The nanobody covered a largely helical surface of a phosphohydrolase from Gammaproteobacteria, where charged and polar side chains lay beside a hydrophobic patch rich in leucine. All structures and binding effects here were computed, not measured.

Target sequence: MDLHYWQSQFEAWLGKNHHEQDSAHDIFHFRRVWGTAQKLSTDEDVDWLVVLTACYFHDIVSLPKNHPDRHRSSVLAADAARRILMNDFPAYPEEKLAAVSHAIEAHSFSAHIAPMTSEAKIVQDADRLEALGAIGLARVFAVSGGLGRFAI

Starting nanobody: QVQLQESGGGLVQPGGSLRLSCAASGFTSEIIVMYWVRQAPGEGREWVSVIFADNDSTYYADSVKGRFTIARDNVKNTLYLLMDSLKSDDTAVYYCAAVSQRPDGEDVTEHWGQGTQVTVSS

This is the structural model for those sequences.
Amino acid sequence: MDLHYWQSQFEAWLGKNHHEQDSAHDIFHFRRVWGTAQKLSTDEDVDWLVVLTACYFHDIVSLPKNHPDRHRSSVLAADAARRILMNDFPAYPEEKLAAVSHAIEAHSFSAHIAPMTSEAKIVQDADRLEALGAIGLARVFAVSGGLGRFAI
Amino acid sequence: QVQLQESGGGLVQPGGSLRLSCAASGFTSEIIVMYWVRQAPGEGREWVSVIFADNDSTYYADSVKGRFTIARDNVKNTLYLLMDSLKSDDTAVYYCAAVSQRPDGEDVTEHWGQGTQVTVSS
């Protein structure tokens, strides 16, 4: 099963089970983070299924900014992603679950968990670039590097 | 007042090397990302390389990977682009850019330098 298969599966699941009206946390955001992550690739050996999975599930739990446990949002999202993958995606490689959990946990600075893997660093950096919202920067990424078009 | 000033451009033969510098001054907010963009004559802007200031991750466009190196001196607040194995296709105006953010994360501001010309010609 290739990355396109898994991306389609995750988007179908999210479309059915994750009804978020905030554009910063909707399915289009997850898709843009995945697109940006692919442009941030290095020559290092990267498990792109781990990156894809983390991009699509990193914000499935997002507590309000003033919530007393706000710093735990990424840990809660990692726990939810692991349960979803185990329960609803039985073909998902079980040996990758720990790496996915780390990439999701470490993506948020408020969790104070350092990204220890190339996958976690890529997910964190891609999510940050998307959150910056700078049209000039996003436009440069959309056009350059061989024209990998991801955003309108 | 925030300023980014590029320097180190010039005329070089194919296969040559250059080191670009970008001096950052006047920032009152934290710089979170810095990057190089280039624009060839008659073309749109193309990203070249990016560095994230807090985790030191670096990334390169496919067209320069293995030939260019981005680096940052946090003491001098200066961004560098080391360019090796230059080709005629690298001819462009090179711009430095930086994004700053207040500690509470609400205000992000993008800043651009005025550019430095790099010409690769025999």
């Amino acid at each position: 099963m290739d990355l396109h298969y898994w991306q389609s599966q995750f988007e179908a699941w999210l479309g059915k089970n994750h009804h978020e009206q905030d554009s910063a946390h909707d399915i289009f955001h997850f898709r843009r983070v995945w697109g940006t992550a692919q442009k941030l690739s290095t020559d290092e050996d990267v498990d792109w299924l781990v990156v894809l999975t983390a991009c699509y599930f990193h914000d499935i739990v997002s507590l309000p900014k003033n919530h007393p446990d706000r710093h735990r949002s990424s840990v809660l999202a990692a726990d939810a992603a692991r349960r979803i993958l185990m329960n609803d995606f039985p073909a998902y490689p079980e040996e990758k679950l720990a790496a996915v959990s780390h990439a999701i946990e470490a993506h948020s600075f408020s969790a104070h968990i350092a990204p220890m893997t190339s996958e976690a660093k890529i997910v964190q950096d891609a999510d940050r670039l998307e959150a910056l919202g700078a049209i000039g920067l996003a436009r440069v990424f959309a056009v350059s590097g061989g024209l990998g078009r991801f955003a309108i | 007042q925030v300023q980014l000033q590029e320097s180190g451009g010039g005329l070089v033969q194919p296969g040559g090397s250059l080191r670009l510098s970008c001096a950052a001054s006047g920032f009152t907010s934290e710089i979170i990302v810095m990057y190089w963009v280039r624009q060839a004559p008659g073309e749109g802007r193309e990203w070249v390389s990016v560095i994230f200031a807090d985790n030191d991750s670096t990334y390169y466009a496919d067209s320069v990977k293995g030939r260019f190196t981005i680096a940052r001196d946090n003491v001098k607040n200066t961004l560098y682009l080391l360019m090796d194995s230059l080709k005629s296709d690298d001819t462009a105006v090179y711009y430095c850019a930086a994004v700053s953010q207040r500690p509470d994360g609400e205000d992000v501001t993008e800043h651009w330098g005025q550019g430095t010309q790099v010409t690769v010609s025999s």

Numbering runs sequentially along each chain, not by an antibody scheme. At the start, the binder's CDR2 surrounded target D125: N55, S57 and Y59 hydrogen-bonded to it, while F52 lay against it. Binder D54 paired with target R128, and Y35, W47, V99 and V108 covered the hydrophobic patch. Each round made swaps in the template, the best design up to that point.

## Round 1: Y59K and V99I

With Y59K and V99I, the design ranked far lower. Binder Y59 had rested on target L40 and hydrogen-bonded to D125, while binder V99 had touched target L132. The variant could not be placed reliably. Losing the tyrosine was a plausible cause, but the pair did not separate the two swaps.

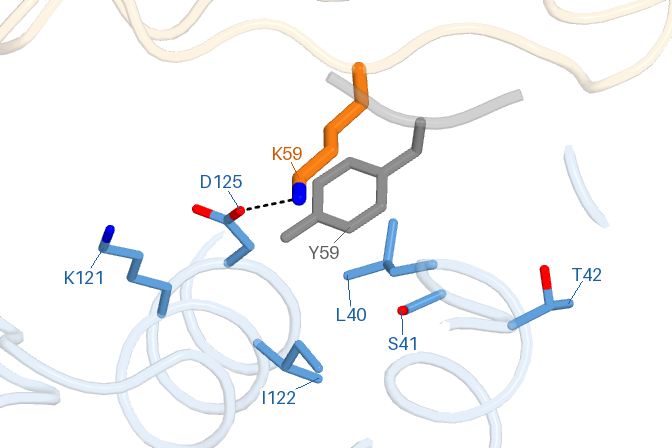
Y59K near target L40, I122 and D125, with the old side chain gray, the new one orange and target residues blue. In every panel, a dashed line is a polar contact in that particular model; the discussion ignores those that don't recur across predictions.

## Round 2: E110V

E110V in CDR3 weakened predicted binding. The glutamate had only grazed target G136 and L137, and the valine variant had no dependable binding geometry, so the contacts left the loss unexplained.

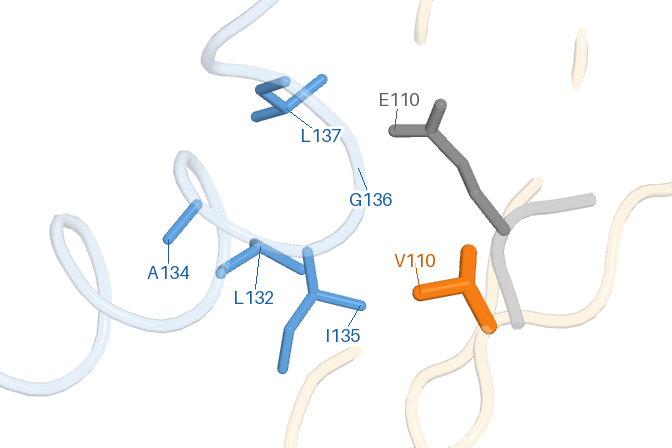
E110V beside target I135, G136 and L137.

## Round 3: Y35V and N55K

Y35V with N55K left the rank about level, and neither was kept. Valine retained the tyrosine's contact with target L137 and added F141. Lysine preserved the hydrogen bond to target Q124 and traded the one to D125 for a salt bridge, but brought positive charge close to R128. Attraction and repulsion may have cancelled.

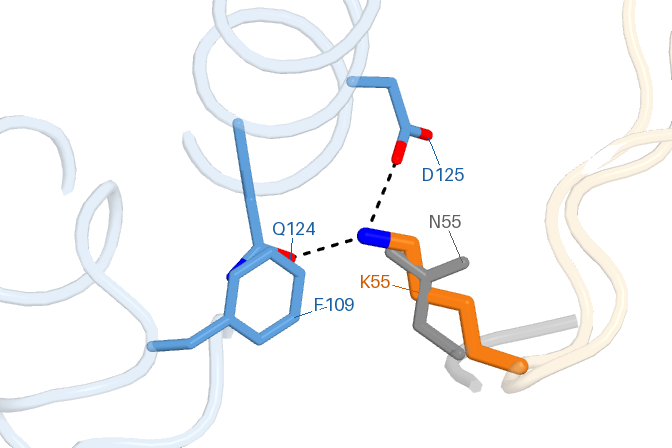
N55K with target F109, Q124 and D125.

## Round 4: F52W

Predicted affinity decreased sharply with F52W. The phenyl ring had fitted against target D125 and L129, whereas tryptophan gave no credible arrangement of the complex. Being aromatic was apparently not enough, perhaps because the larger indole did not fit.

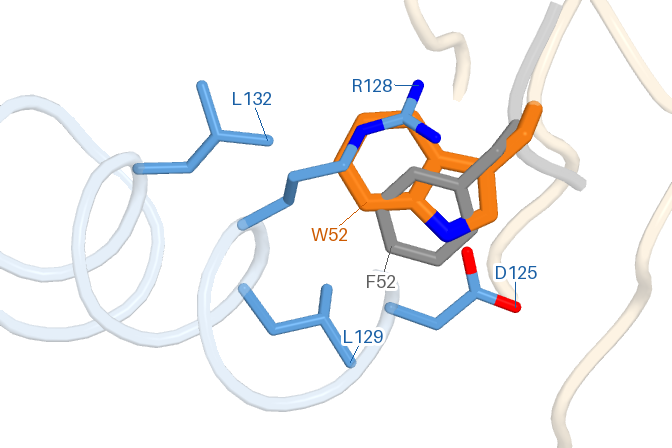
F52W with target D125, R128, L129 and L132.

## Round 5: Y35K and F52N

Combining Y35K and F52N brought a large predicted loss. Polar side chains replaced the rings that had covered target L137 and L129, respectively, and the binder's placement became uncertain. Lost hydrophobic packing was a likely reason, though either swap could have contributed.

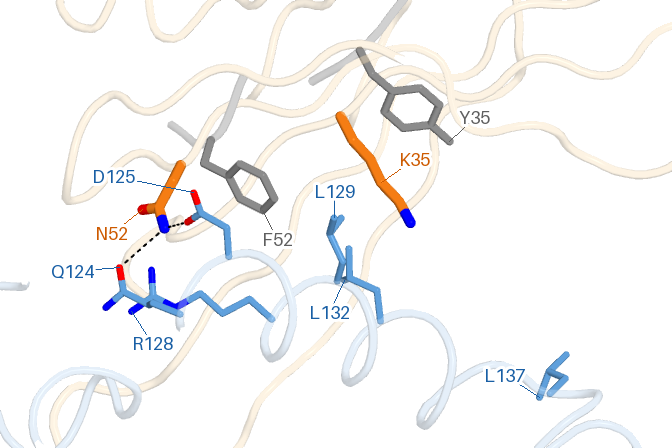
F52N and Y35K near target D125, L129 and L137.

## Round 6: F52R

F52R ranked far below the template. Arginine might in principle have paired with target D125, but no trustworthy model of the complex emerged. A flexible, charged chain was probably a poor substitute for the ring against target L129.

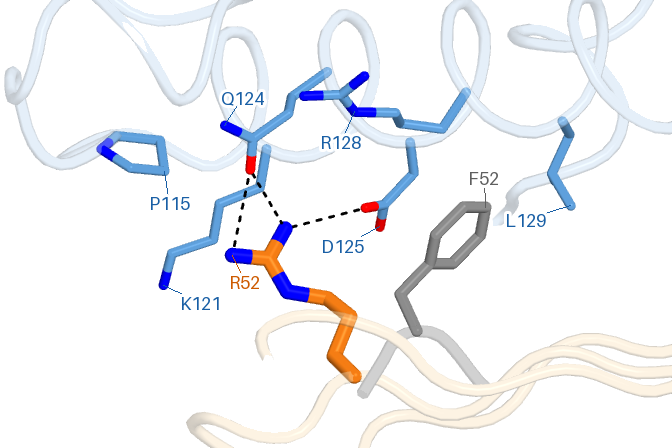
F52R near target D125, R128 and L129.

## Round 7: F52H

With F52H, predicted binding was much weaker. Histidine offered target D125 and L129 a smaller, more polar ring, and its contacts could not be assigned reliably. Taken with tryptophan and arginine, this suggested that the site favored both the size and the nonpolar character of phenylalanine.

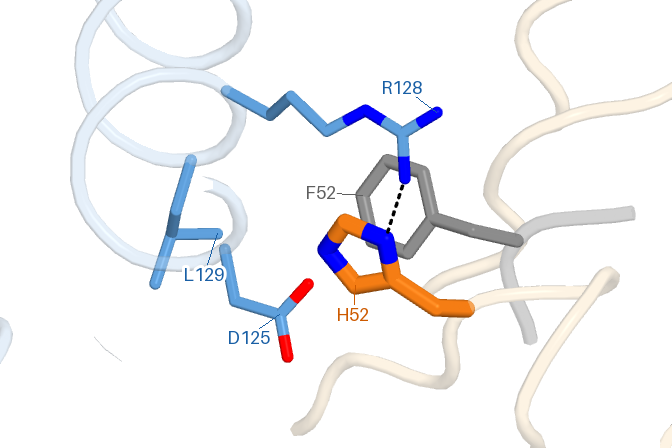
F52H beside target D125, R128 and L129.

## Round 8: V33I and D54S

V33I and D54S gave a predicted gain and became the new template. Isoleucine extended a light touch on target L132 to L129 and L137. Serine stayed against target F109 but gave up the salt bridge to R128.

Elsewhere, the framework engaged a target loop: binder E43 paired with target R149, and binder R45 met target F150 through packing and a backbone hydrogen bond. The salt bridge from binder E106 to target K65 disappeared. The new contacts may have outweighed the lost ones, but neither swap could be credited alone.

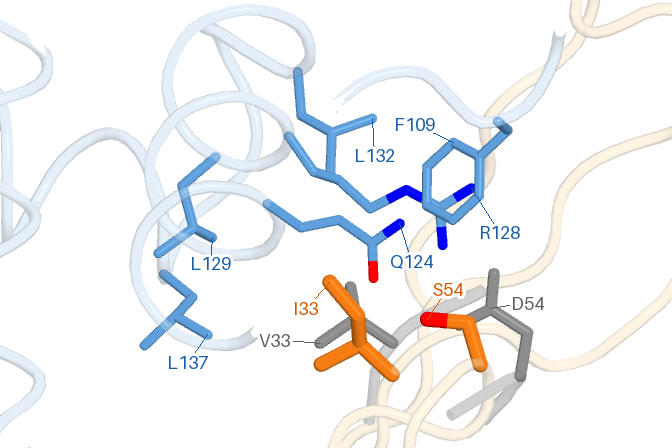
D54S and V33I with target F109, R128, L129, L132 and L137.

## Round 9: V50W and T58S

Predicted affinity decreased with V50W and T58S. Valine had brushed target L137; tryptophan instead lay against R139 and V143, and serine lost the threonine's faint contact with target T42. The binder shifted, its E46 and E110 reaching target G148 and R139 while its V37 and S57 left target F150 and K121. The bulky indole may have forced that move.

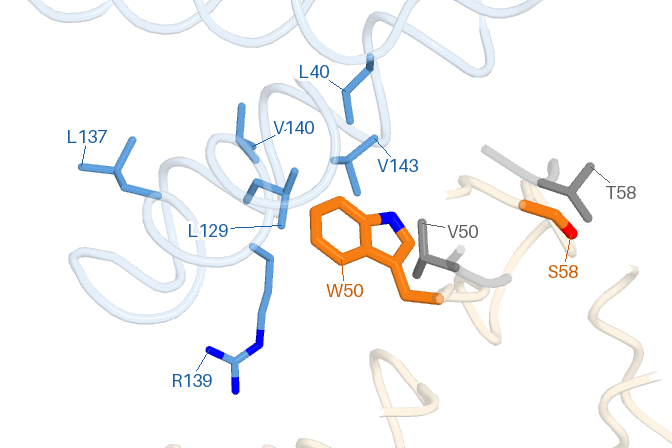
V50W and T58S near target L40, L137, R139 and V143.

## Round 10: Q101R

Q101R in CDR3 ranked lower. Glutamine had just reached target R128, whereas arginine found no lasting partner, possibly because the like charges repelled. Binder V37 and S57 also lost their packing against target F150 and K121.

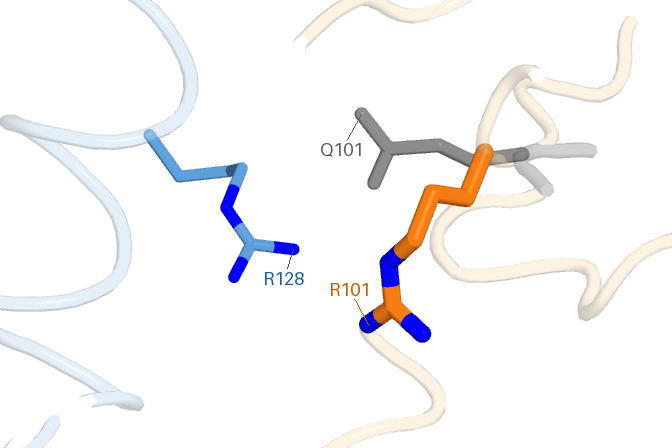
Q101R and target R128.

## Round 11: Y59V

A large predicted loss followed Y59V. The tyrosine had spanned target L40, I122 and D125 and hydrogen-bonded to the aspartate. Valine has neither that reach nor a hydroxyl, which probably explained why the complex could no longer be modelled with confidence.

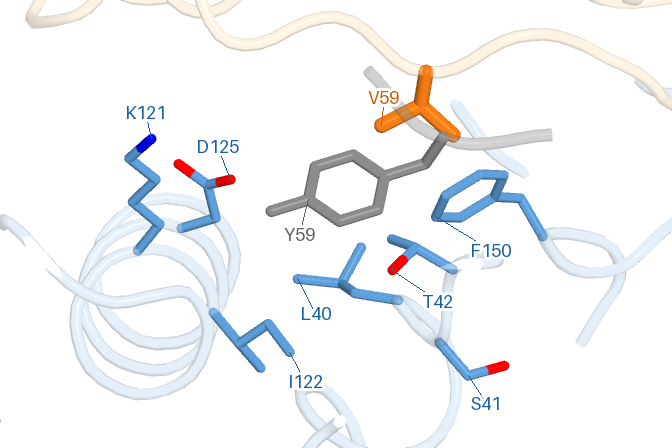
Y59V among target L40, I122 and D125.

## Round 12: I32M and V50N

I32M together with V50N made predicted binding much weaker. Binder I32 had leaned on target R128, and binder V50 had skimmed target L137. With no reliable placement for the variant, a flexible methionine, a polar amide beside a leucine, or both could have been responsible.

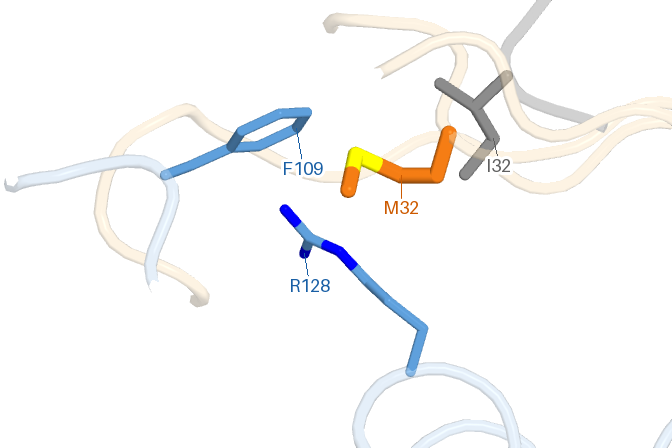
I32M near target F109 and R128.

## Round 13: S54L and Q101Y

The design carrying S54L and Q101Y ranked lower. Leucine kept the contact with target F109, and tyrosine turned a marginal contact with target R128 into a hydrogen bond. New packing appeared on target L132 and R139, but binder E43 lost its salt bridge to target R149, and binder N55 and S57 came away from target K121. The trade was apparently unfavorable.

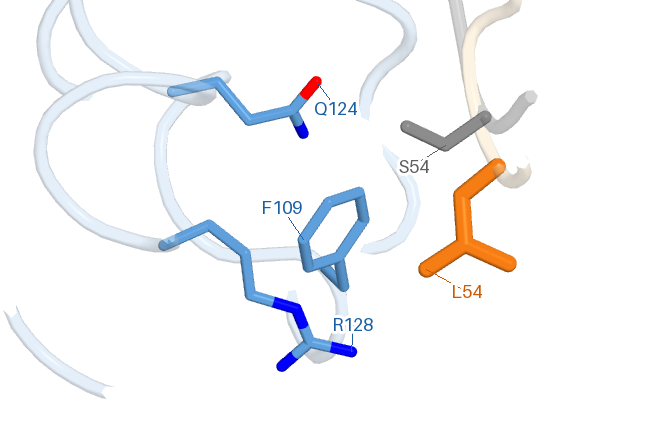
S54L with target F109, Q124 and R128.

## Round 14: S29G

S29G left predicted affinity essentially unchanged and was not carried forward. Neither residue at this CDR1 position held a contact with the target. Binder R45 lost its backbone hydrogen bond to target F150, and binder S57 its packing on target K121, without evident cost.

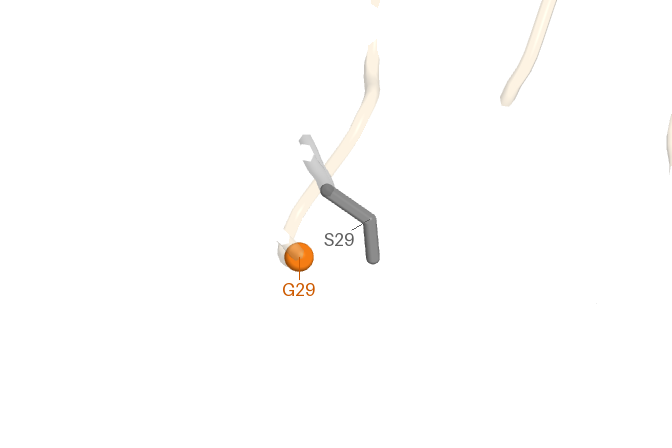
S29G, with no target residue close enough to draw.

## Round 15: Y59R

Y59R decreased predicted affinity steeply, leaving the binding geometry unresolved. Arginine's positive charge might have suited target D125, but seemingly could not replace a ring that also covered L40 and I122. This agreed with the valine result and the earlier pair containing lysine.

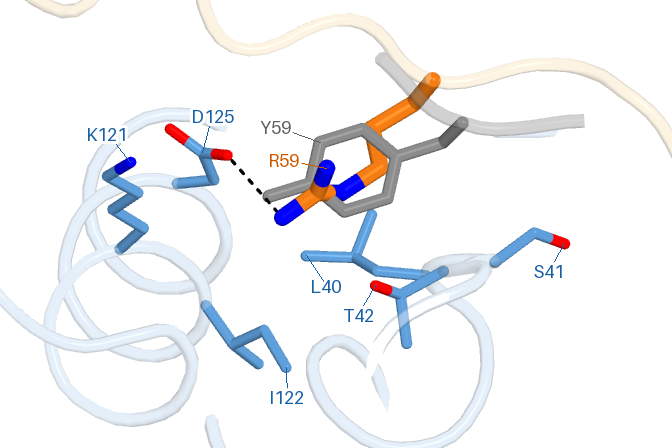
Y59R near target L40, K121, I122 and D125.

## Round 16: P103Y

After P103Y, the design ranked about the same, and the template stayed. Neither proline nor tyrosine engaged the target steadily from this part of CDR3, so the added ring presumably had nothing to cover. Binder R45 stopped packing against target F150.

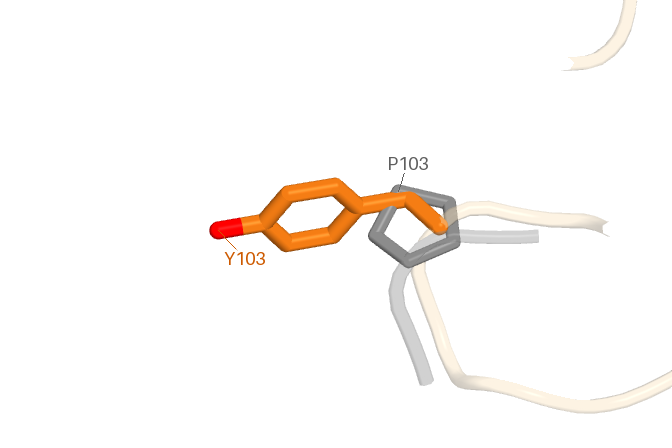
P103Y, with no target residue within drawing range.

## Round 17: M34E

M34E in CDR1 increased predicted affinity and joined the template. Neither methionine nor glutamate made a persistent target contact, so the interface did not explain the gain. An indirect effect on loop shape or overall charge was possible.

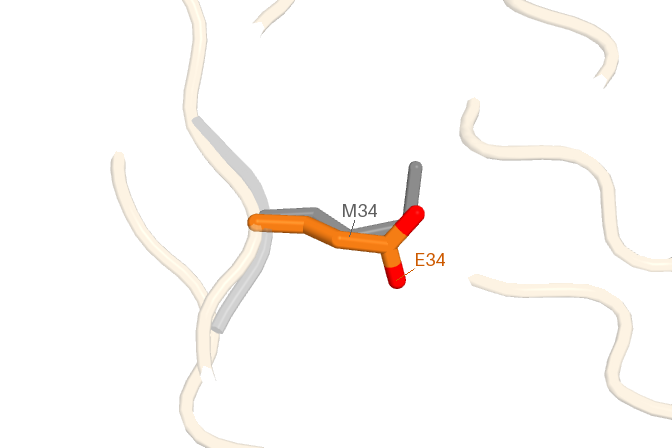
M34E, with no target residue near enough to show.

## Round 18: E110Y

E110Y produced a predicted loss. The glutamate's hydrogen bond to the backbone of target G136 gave way to packing against G136 and R139. Binder Y35 and V50 lost their hold on target L137, although binder Y35 and F52 gained contacts with target V140 and L40. Since valine had also lost ground here, glutamate seemed better suited to this edge of the patch.

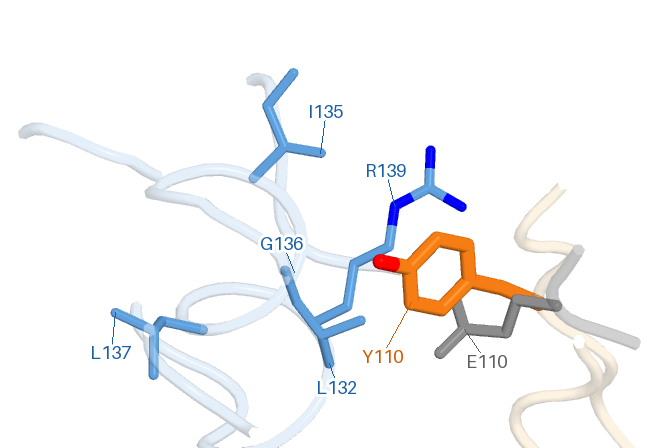
E110Y beside target G136, L137 and R139.

## The resulting design

The best design came from round 17 and carried V33I, M34E and D54S. It ranked far higher than the start, with moderate confidence in its predicted interface.

Final nanobody: QVQLQESGGGLVQPGGSLRLSCAASGFTSEIIIEYWVRQAPGEGREWVSVIFASNDSTYYADSVKGRFTIARDNVKNTLYLLMDSLKSDDTAVYYCAAVSQRPDGEDVTEHWGQGTQVTVSS

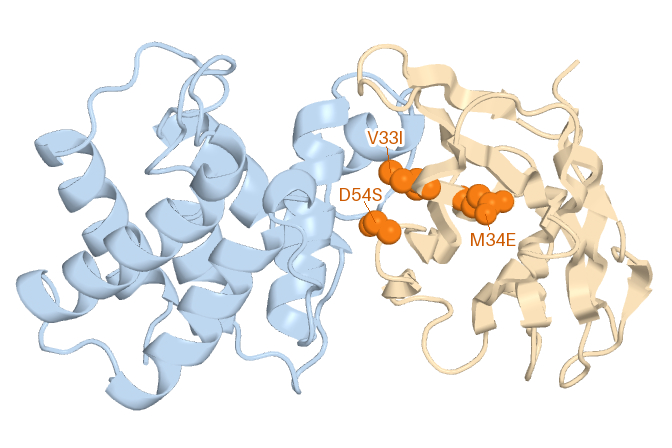
The whole final complex, with the target pale blue, the binder pale orange and the side chains changed by V33I, M34E and D54S as orange spheres.

The predictions favored a binder anchored by CDR2 around target D125. The clearest preferences were phenylalanine at binder position 52, against target L129, and tyrosine at 59, covering target L40 and I122 while hydrogen-bonding to D125. Binder N55 and S57 completed that polar network, and glutamate was preferred at 110, beside the backbone of target G136.

Around this core, binder I32, Y35, W47, V50, V99 and V108 supplied nonpolar surface for target L132, I135, L137 and F141, while the framework met the target loop from G148 to F150. These roles rested mainly on modelled contacts, since none was tested by a single swap. Isoleucine at binder position 33 and serine at 54 were favored as a pair, and glutamate at 34 on its own.

The predictions argued against resizing or charging the rings at binder positions 52 and 59, and against arginine at 101 near target R128. Bulky or polar residues at binder position 50 were also suspect, though tried only in pairs. Extra contacts at the rim did not pay when established ones were lost in exchange.